# A minibinder against an SgcJ/EcaC family oxidoreductase

The target was an SgcJ/EcaC family oxidoreductase from a Chloroflexota bacterium.

Target sequence: MGCSFPGADISTKGGTRLTRVSSPSSMAPVPRKETQMPARTPEEVDALFEKALNAGDLEGLVALYEPDATLIPQPGQEAKGRDAIRQALTPMLAGKAQIDLKVERTVRSGEDLAATYGVWTMKAGDQEMSGKTIEVVRRQPDGTWLFVIDDPFARGS

Starting binder: LSNFKKLSPEGRKRFLFILRILINYIIKVATNEDTGDMTEEEKIREIKEALDGIDILIRIFFQ

Structure prediction before any mutation:
Amino acid sequence: MGCSFPGADISTKGGTRLTRVSSPSSMAPVPRKETQMPARTPEEVDALFEKALNAGDLEGLVALYEPDATLIPQPGQEAKGRDAIRQALTPMLAGKAQIDLKVERTVRSGEDLAATYGVWTMKAGDQEMSGKTIEVVRRQPDGTWLFVIDDPFARGS
Amino acid sequence: LSNFKKLSPEGRKRFLFILRILINYIIKVATNEDTGDMTEEEKIREIKEALDGIDILIRIFFQ
Repeated sequence: MGCSFPGADISTKGGTRLTRVSSPSSMAPVPRKETQMPARTPEEVDALFEKALNAGDLEGLVALYEPDATLIPQPGQEAKGRDAIRQALTPMLAGKAQIDLKVERTVRSGEDLAATYGVWTMKAGDQEMSGKTIEVVRRQPDGTWLFVIDDPFARGS
Repeated sequence: LSNFKKLSPEGRKRFLFILRILINYIIKVATNEDTGDMTEEEKIREIKEALDGIDILIRIFFQ
């Protein structure tokens, strides 16, 4: 028993490693949709934002921003970089806010840069706020899209 | 915190909206409104997280 058995030490079965070929046999594949489906179009960044915010998924929200992106949480204030953006988004998630966010228009500049023009309504209990966005998104080397600039009130409410 | 008047009108609206949703959620949890099967430990954690959210909100708007 103390001898090392090359090639099949995980299973003491006398056969080959066929049991490792089907190793997670007790599990059905579960789609990992929300955090595993990156944006493939400029408009999908907002769809993923809506989904992540409504699910309370703060790190999913932060991951939608480039590392050096800028979020504008109010006039005259900029949250630059993912750490500042995380802070700016935290209160809405802690309050369990829910959002309806729709892209009305997309304007592309070449293949890798776009501006999306969105409208959103945020609700929590009997409270409601709206805004009209301008959001700049950029295609990454892997073909996914991320926010570069996020101005949720750029065009008023 | 004394700088509330220095916020733009839009900044004040955004601050008050987020503050109100945080306070309303704290009240909802503290009064067991629609809290489902939350344990007492989960309720305490939710209230602490919402209170931390208020602290962060103040820092963001009055930096």

All structures and effects on binding described here are a prediction model's presumably reasonable estimates, and none was measured.

## The two binder helices and target Pro91

The first mutant combined L22M and L57A, and predicted affinity fell sharply relative to the starting design, which remained the reference. In the binder's first helix, Leu22 had covered target Pro91, Ala94 and Gly95, whereas methionine reached only Pro91. Ala57, in the second helix, still met that proline, but binder Ile18 lost it. Thinner nonpolar coverage here probably mattered.

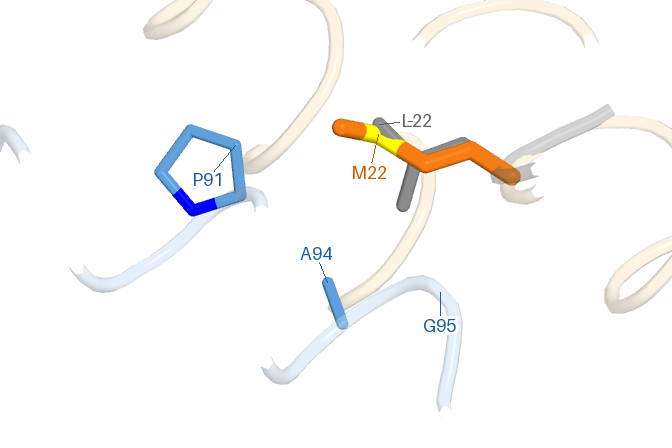
L22M beside target Pro91, Ala94 and Gly95, with the old side chain gray, the new one orange and target residues blue. Dashes in these pictures mark polar contacts in a single prediction; the description keeps to bonds found in a majority of the models.

L7Q with I60H left predicted affinity about the same, and neither was kept. Binder Gln7 made a hydrogen bond to target Gln74, which leucine had only grazed. His60 preserved the backbone hydrogen bond to target Gln77 but traded contacts with Pro73, Ala88 and Pro91 for one with Gln87. Gains and losses may have cancelled.

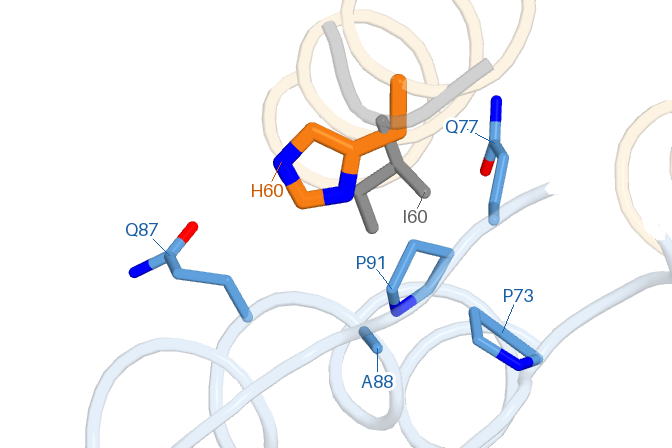
I60H among target Pro73, Gln77, Gln87, Ala88 and Pro91.

## The first helix and its preceding loop

F17L and Y25K together were expected to reduce affinity greatly. The model could not place this mutant reliably, so its contacts were unknown. Binder Phe17 had lain across target Met122, Gln127, Glu128 and Met129, and Tyr25 against target Lys96. Leucine offers less surface, and a new lysine could repel Lys96; either might have been responsible.

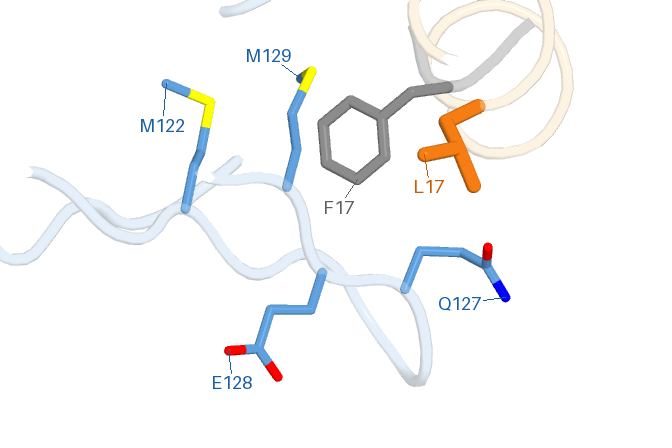
F17L with target Met122, Gln127, Glu128 and Met129.

Predicted affinity hardly moved with S8P and L57M, so the reference stood. In the binder's opening loop, Pro8 settled against target Pro75, which serine had only brushed. Met57 met target Pro91 as leucine had, suggesting that another sizeable nonpolar side chain could serve there.

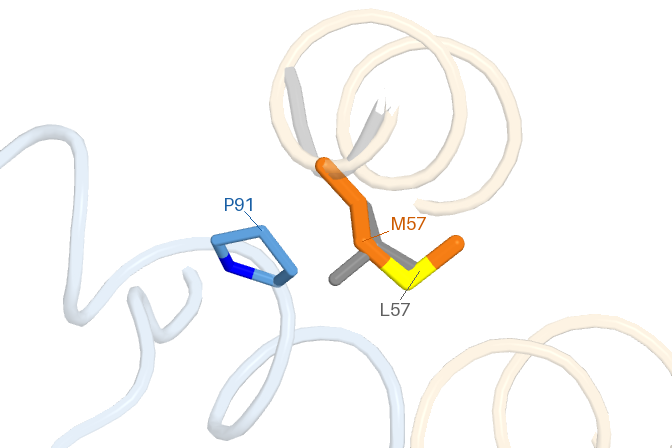
L57M beside target Pro91, with the old binder laid onto the new pose.

The mutant carrying R20L and G53P showed a decrease in predicted affinity. Binder Leu20 touched target Ala124 and Gln127 but could not make arginine's hydrogen bond to Gln127. Pro53 reached target Pro91, although proline tends to strain a helix. The whole binder shifted, and its Ile56 left target Gln87 and Thr90.

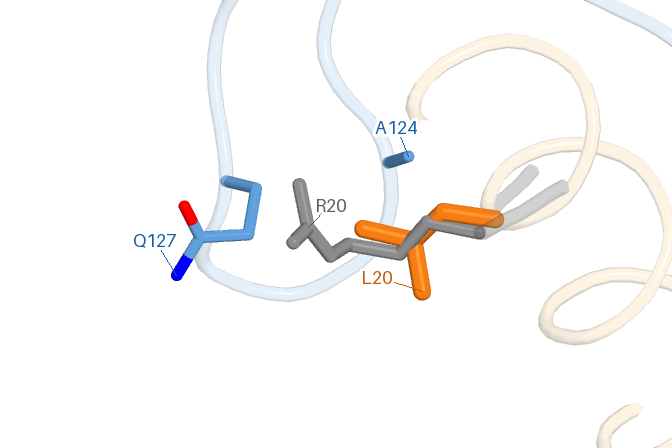
R20L near target Ala124 and Gln127, with the old binder laid onto the new pose.

## The second helix and the target loop around Pro73

E49R plus I60Y was expected to reduce affinity. Binder position 49 only skimmed target Ala94 with either side chain. Tyr60 kept target Pro73 and Ala88 and added Ala79, but lost Pro91 and the backbone hydrogen bond to Gln77. The large ring may have been hard to seat without displacing the end of the helix.

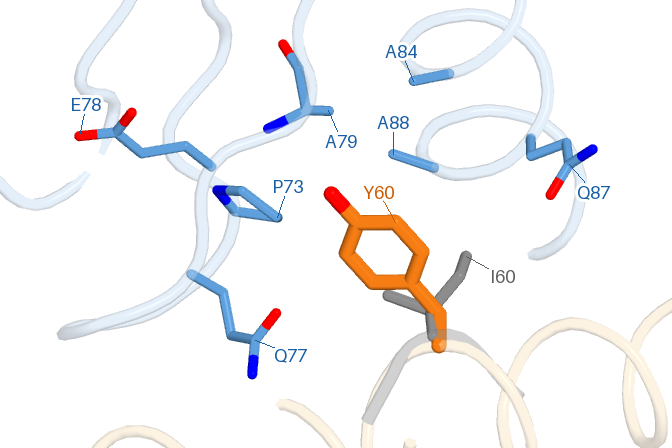
I60Y among target residues including Pro73, Gln77, Ala79 and Ala88.

With R14D and L57E, predicted affinity dropped steeply, and no dependable binding arrangement emerged. Binder Arg14 had hydrogen-bonded to the backbone of target Pro73 and rested on Phe153, while Leu57 had covered target Pro91. Both mutations put carboxylates beside nonpolar rings, where shedding water would presumably be costly.

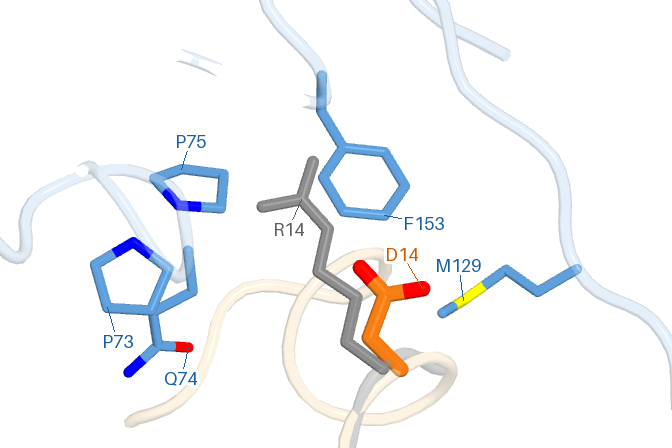
R14D near target Pro73, Pro75, Met129 and Phe153, with the mutant laid onto the earlier design's pose.

E10Q and K13R increased predicted affinity, and this mutant became the reference. Neither residue made much contact: binder Gln10 had no consistent partner, where glutamate had grazed target Pro75, and Arg13, unlike the unengaged lysine, just reached target Ser157. Elsewhere, binder Phe17 gained target Lys123 and Ala124, and binder Ile21 gained Met122, while Ile18 left Pro91. The benefit may have been indirect, through better seating of the first helix.

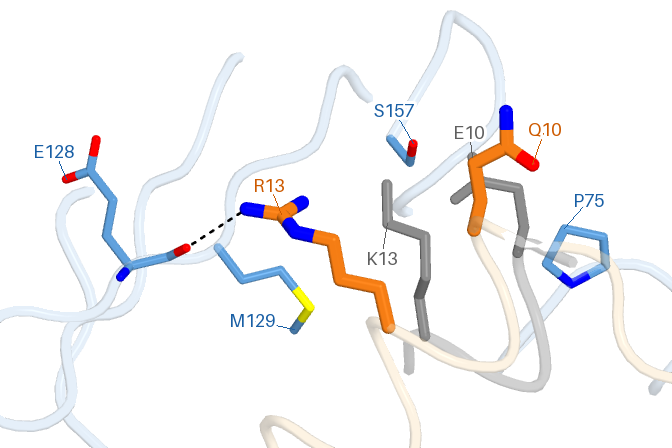
K13R and E10Q near target Pro75, Glu128, Met129 and Ser157.

A large decrease in predicted affinity followed L7Y and I56S. Binder Tyr7 found no lasting partner, though leucine had offered little. Ile56 had spanned target Gln87, Thr90 and Pro91; serine kept the last two, but with a small polar group that probably covered them poorly. Binder Phe17 also lost its recently gained contacts.

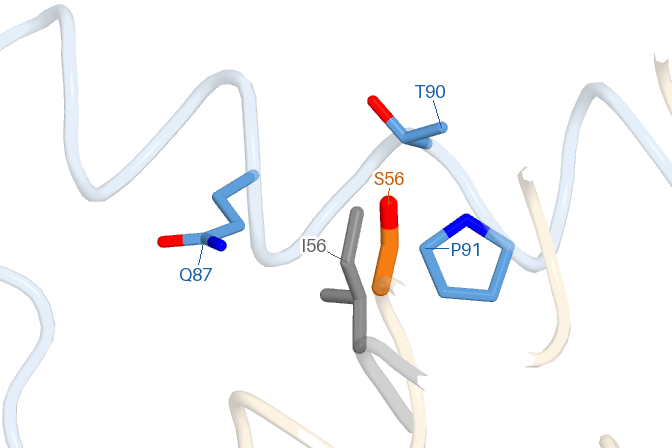
I56S against target Gln87, Thr90 and Pro91.

## Target Met129, Phe153 and the helix around Pro91

Introducing R14M and G53A was expected to enhance affinity, and both were carried into a new reference. Binder Arg14 had by then been lying against target Pro75, Met129 and Phe153. Methionine left Pro75, kept the other two and added Trp120 and Met122, fitting an uncharged chain into a hydrophobic cluster. Binder Ala53 met target Pro91 more fully than glycine had, and alanine also favors a helix. Both mutations plausibly helped, but their shares could not be separated.

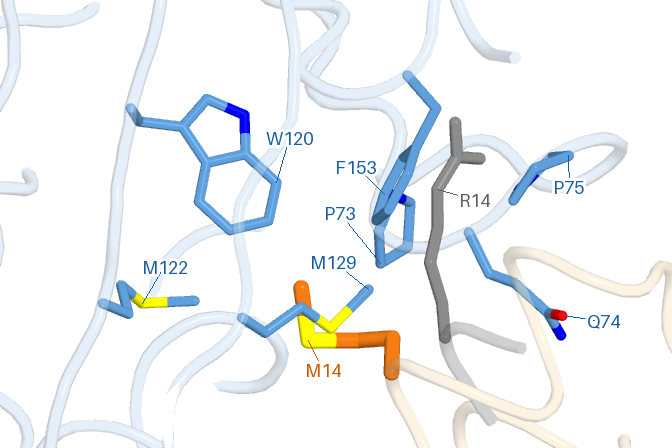
R14M among target Pro75, Trp120, Met122, Met129 and Phe153.

T35V with I60V made no appreciable difference to predicted affinity and was set aside. Binder position 35 lay in a loop and engaged the target in neither form. Val60 retained target Pro73, Ala88 and the backbone hydrogen bond to Gln77, exchanging Pro91 for Gln87. The site seemed to tolerate a slightly smaller side chain.

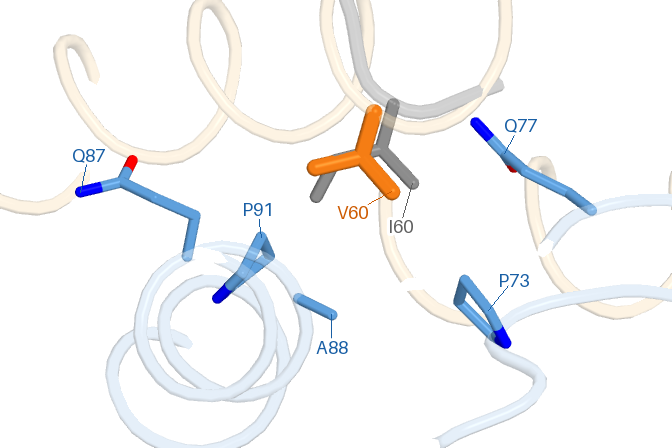
I60V among target Pro73, Gln77, Gln87, Ala88 and Pro91.

Predicted affinity decreased for the L22V and L57I mutant. In this reference, binder Leu22 touched target Ala94 and Gly95, and the shorter valine reached only Ala94. Ile57 stayed on target Pro91. Lost reach at position 22 was a possible cause, as was adding two beta-branched residues, which suit helices less well than leucine.

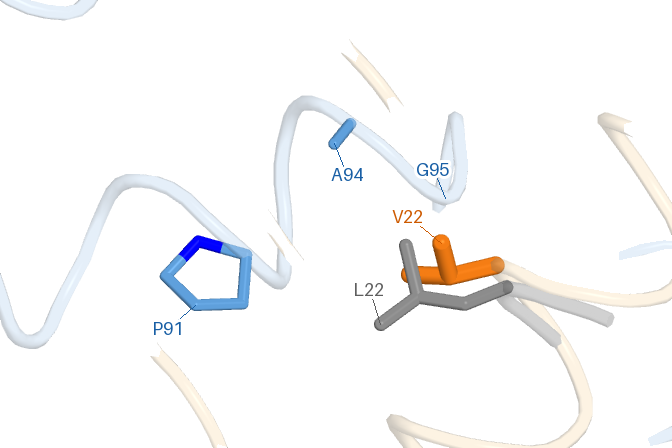
L22V near target Pro91, Ala94 and Gly95.

## Target Lys96 and Gln87

Y25L paired with D37R was expected to lower affinity. Binder Tyr25 had lain along target Lys96, whereas leucine made only glancing contact with it and Ala94. Binder Leu22 also lost target Gly95. Loop position 37 had no regular partner before or after, which made the missing ring the likelier cause, though the charge reversal could have contributed.

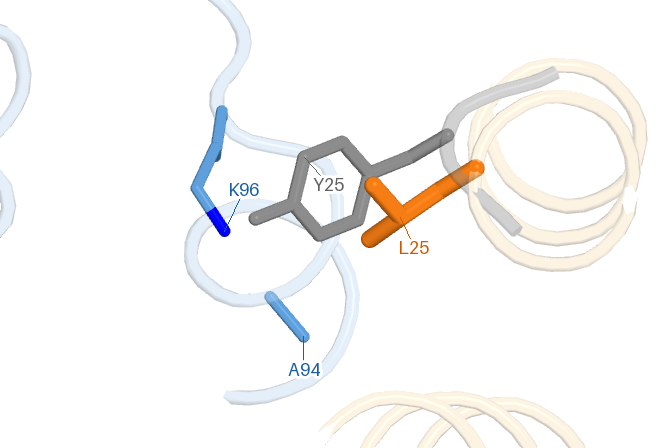
Y25L beside target Ala94 and Lys96.

Y25E and I56Q brought a large fall in predicted affinity. Binder Glu25 replaced the ring contact with a salt bridge to target Lys96. Gln56 hydrogen-bonded to target Gln87, including its backbone, and touched Thr90 as well as Pro91, isoleucine's one partner in this reference. Binder Ala53 lost Pro91. The new polar bonds, competing with water, apparently did not repay the loss of two hydrophobic side chains.

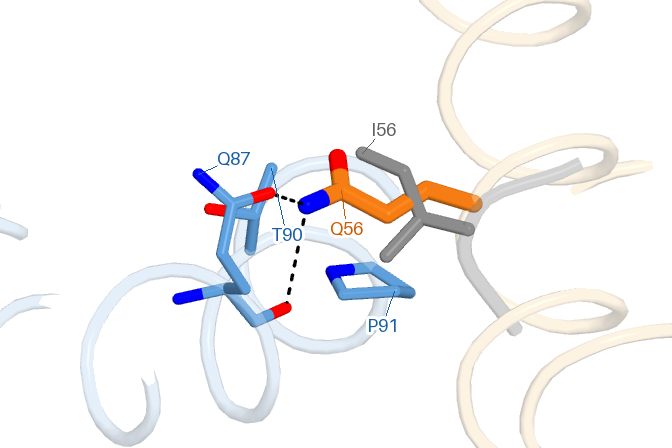
I56Q with target Gln87, Thr90 and Pro91.

## The second helix and target Gln74

For E42D with F61I, predicted affinity went down. Neither acid at binder position 42 engaged the target. Ile61 still touched target Gln74 but lacked the backbone hydrogen bond that Phe61 had made to it. Binder Met14 also lost target Trp120, and binder Ile60 lost Pro91, hinting that the phenylalanine helped position both helices.

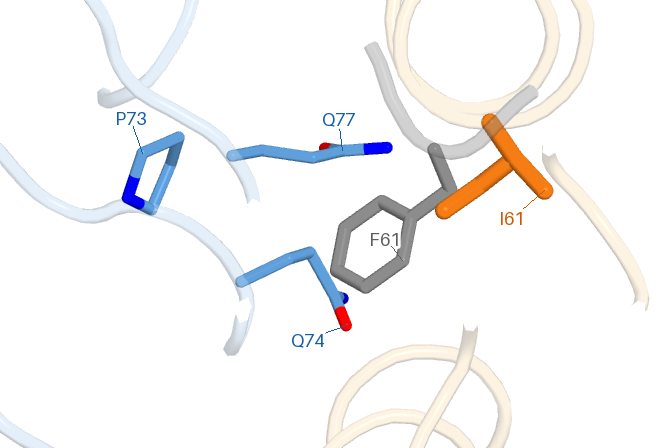
F61I near target Pro73, Gln74 and Gln77.

The E42W and I56A mutant was expected to bind more weakly. Binder position 42 again stayed clear of the target, even as tryptophan. Ala56 scarcely reached target Pro91, which isoleucine had covered. Alongside the serine and glutamine results, this suggested that position 56 needed both bulk and nonpolar character.

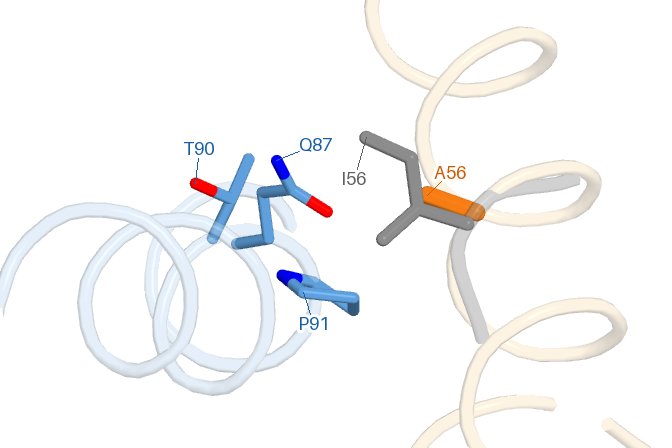
I56A opposite target Gln87, Thr90 and Pro91.

M14H together with F61E reduced predicted affinity. Binder His14 held target Met129 and Phe153 but gave up Trp120 and Met122, the partners methionine had added. Glu61 touched and hydrogen-bonded to target Gln74, while neighboring binder Ile60 lost target Pro73. Polar replacements again seemed a poor exchange for nonpolar contact.

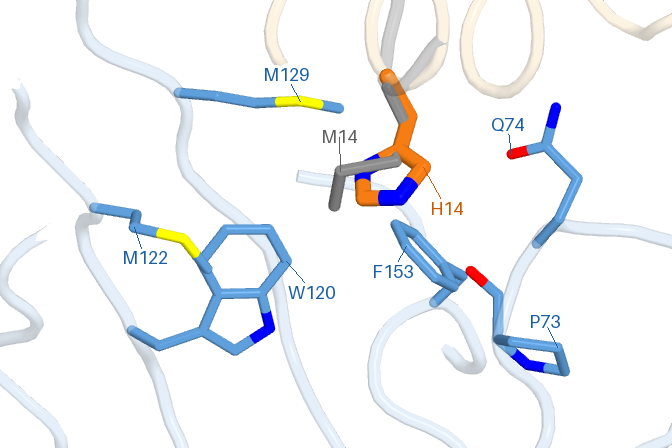
M14H among target Trp120, Met122, Met129 and Phe153.

## Target Gly95 and Ala124

Combining I21F and A53E cut predicted affinity severely, and the model found no convincing placement for the binder. Its Ile21 had fitted between target Gly95, Ala124 and Gln127, where a phenyl ring may have been too large. Glutamate would have put a charge where binder Ala53 met target Pro91. Without a reliable structure, both explanations remained conjecture.

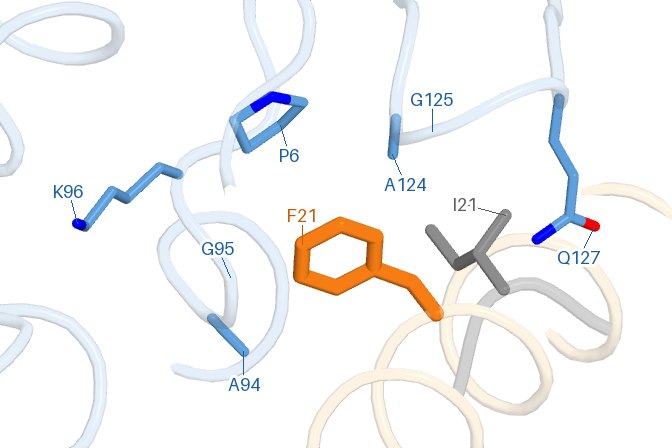
I21F near target Ala94, Gly95, Lys96, Ala124 and Gln127.

## The complete interface

The best design carried E10Q, K13R, R14M and G53A. Its predicted affinity was far higher than that of the starting binder, and its interface was modelled with confidence.

Final binder: LSNFKKLSPQGRRMFLFILRILINYIIKVATNEDTGDMTEEEKIREIKEALDAIDILIRIFFQ

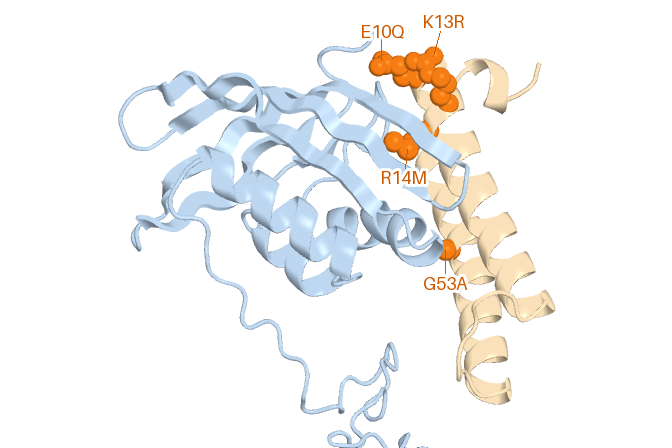
The final complex, with the target pale blue, the binder pale orange and side chains that differ from the start as orange spheres.

The predictions favored a largely nonpolar face across both binder helices, although every mutant changed two positions, so individual preferences were inferences. On the first helix, they favored methionine at 14 against target Trp120, Met122, Met129 and Phe153, with Phe17 beside it. Binder Ile21 and Leu22 covered the area around target Gly95, and an aromatic residue at 25 suited target Lys96. In the final model, binder Gln10 lay against target Pro75, Phe153 and Gly156, and binder Arg13 against Met129.

Target Pro91 was best surrounded by binder Ile18, a small alanine at 53 and larger aliphatic residues at 56 and 57. Position 60 accepted isoleucine, valine or histidine, and phenylalanine was preferred at 61. Polar links lay around this core, from binder Arg20 to target Gln127, from binder Glu46 to target Lys96, and from the binder's end to target Gln74 and Gln77.

The predictions argued against acids at binder positions 14, 53 and 57, proline at 53, larger rings at 21 or 60, and shrinking 17, 22, 25 or 56. Above all, they disfavored giving up hydrophobic contact for an extra hydrogen bond or salt bridge.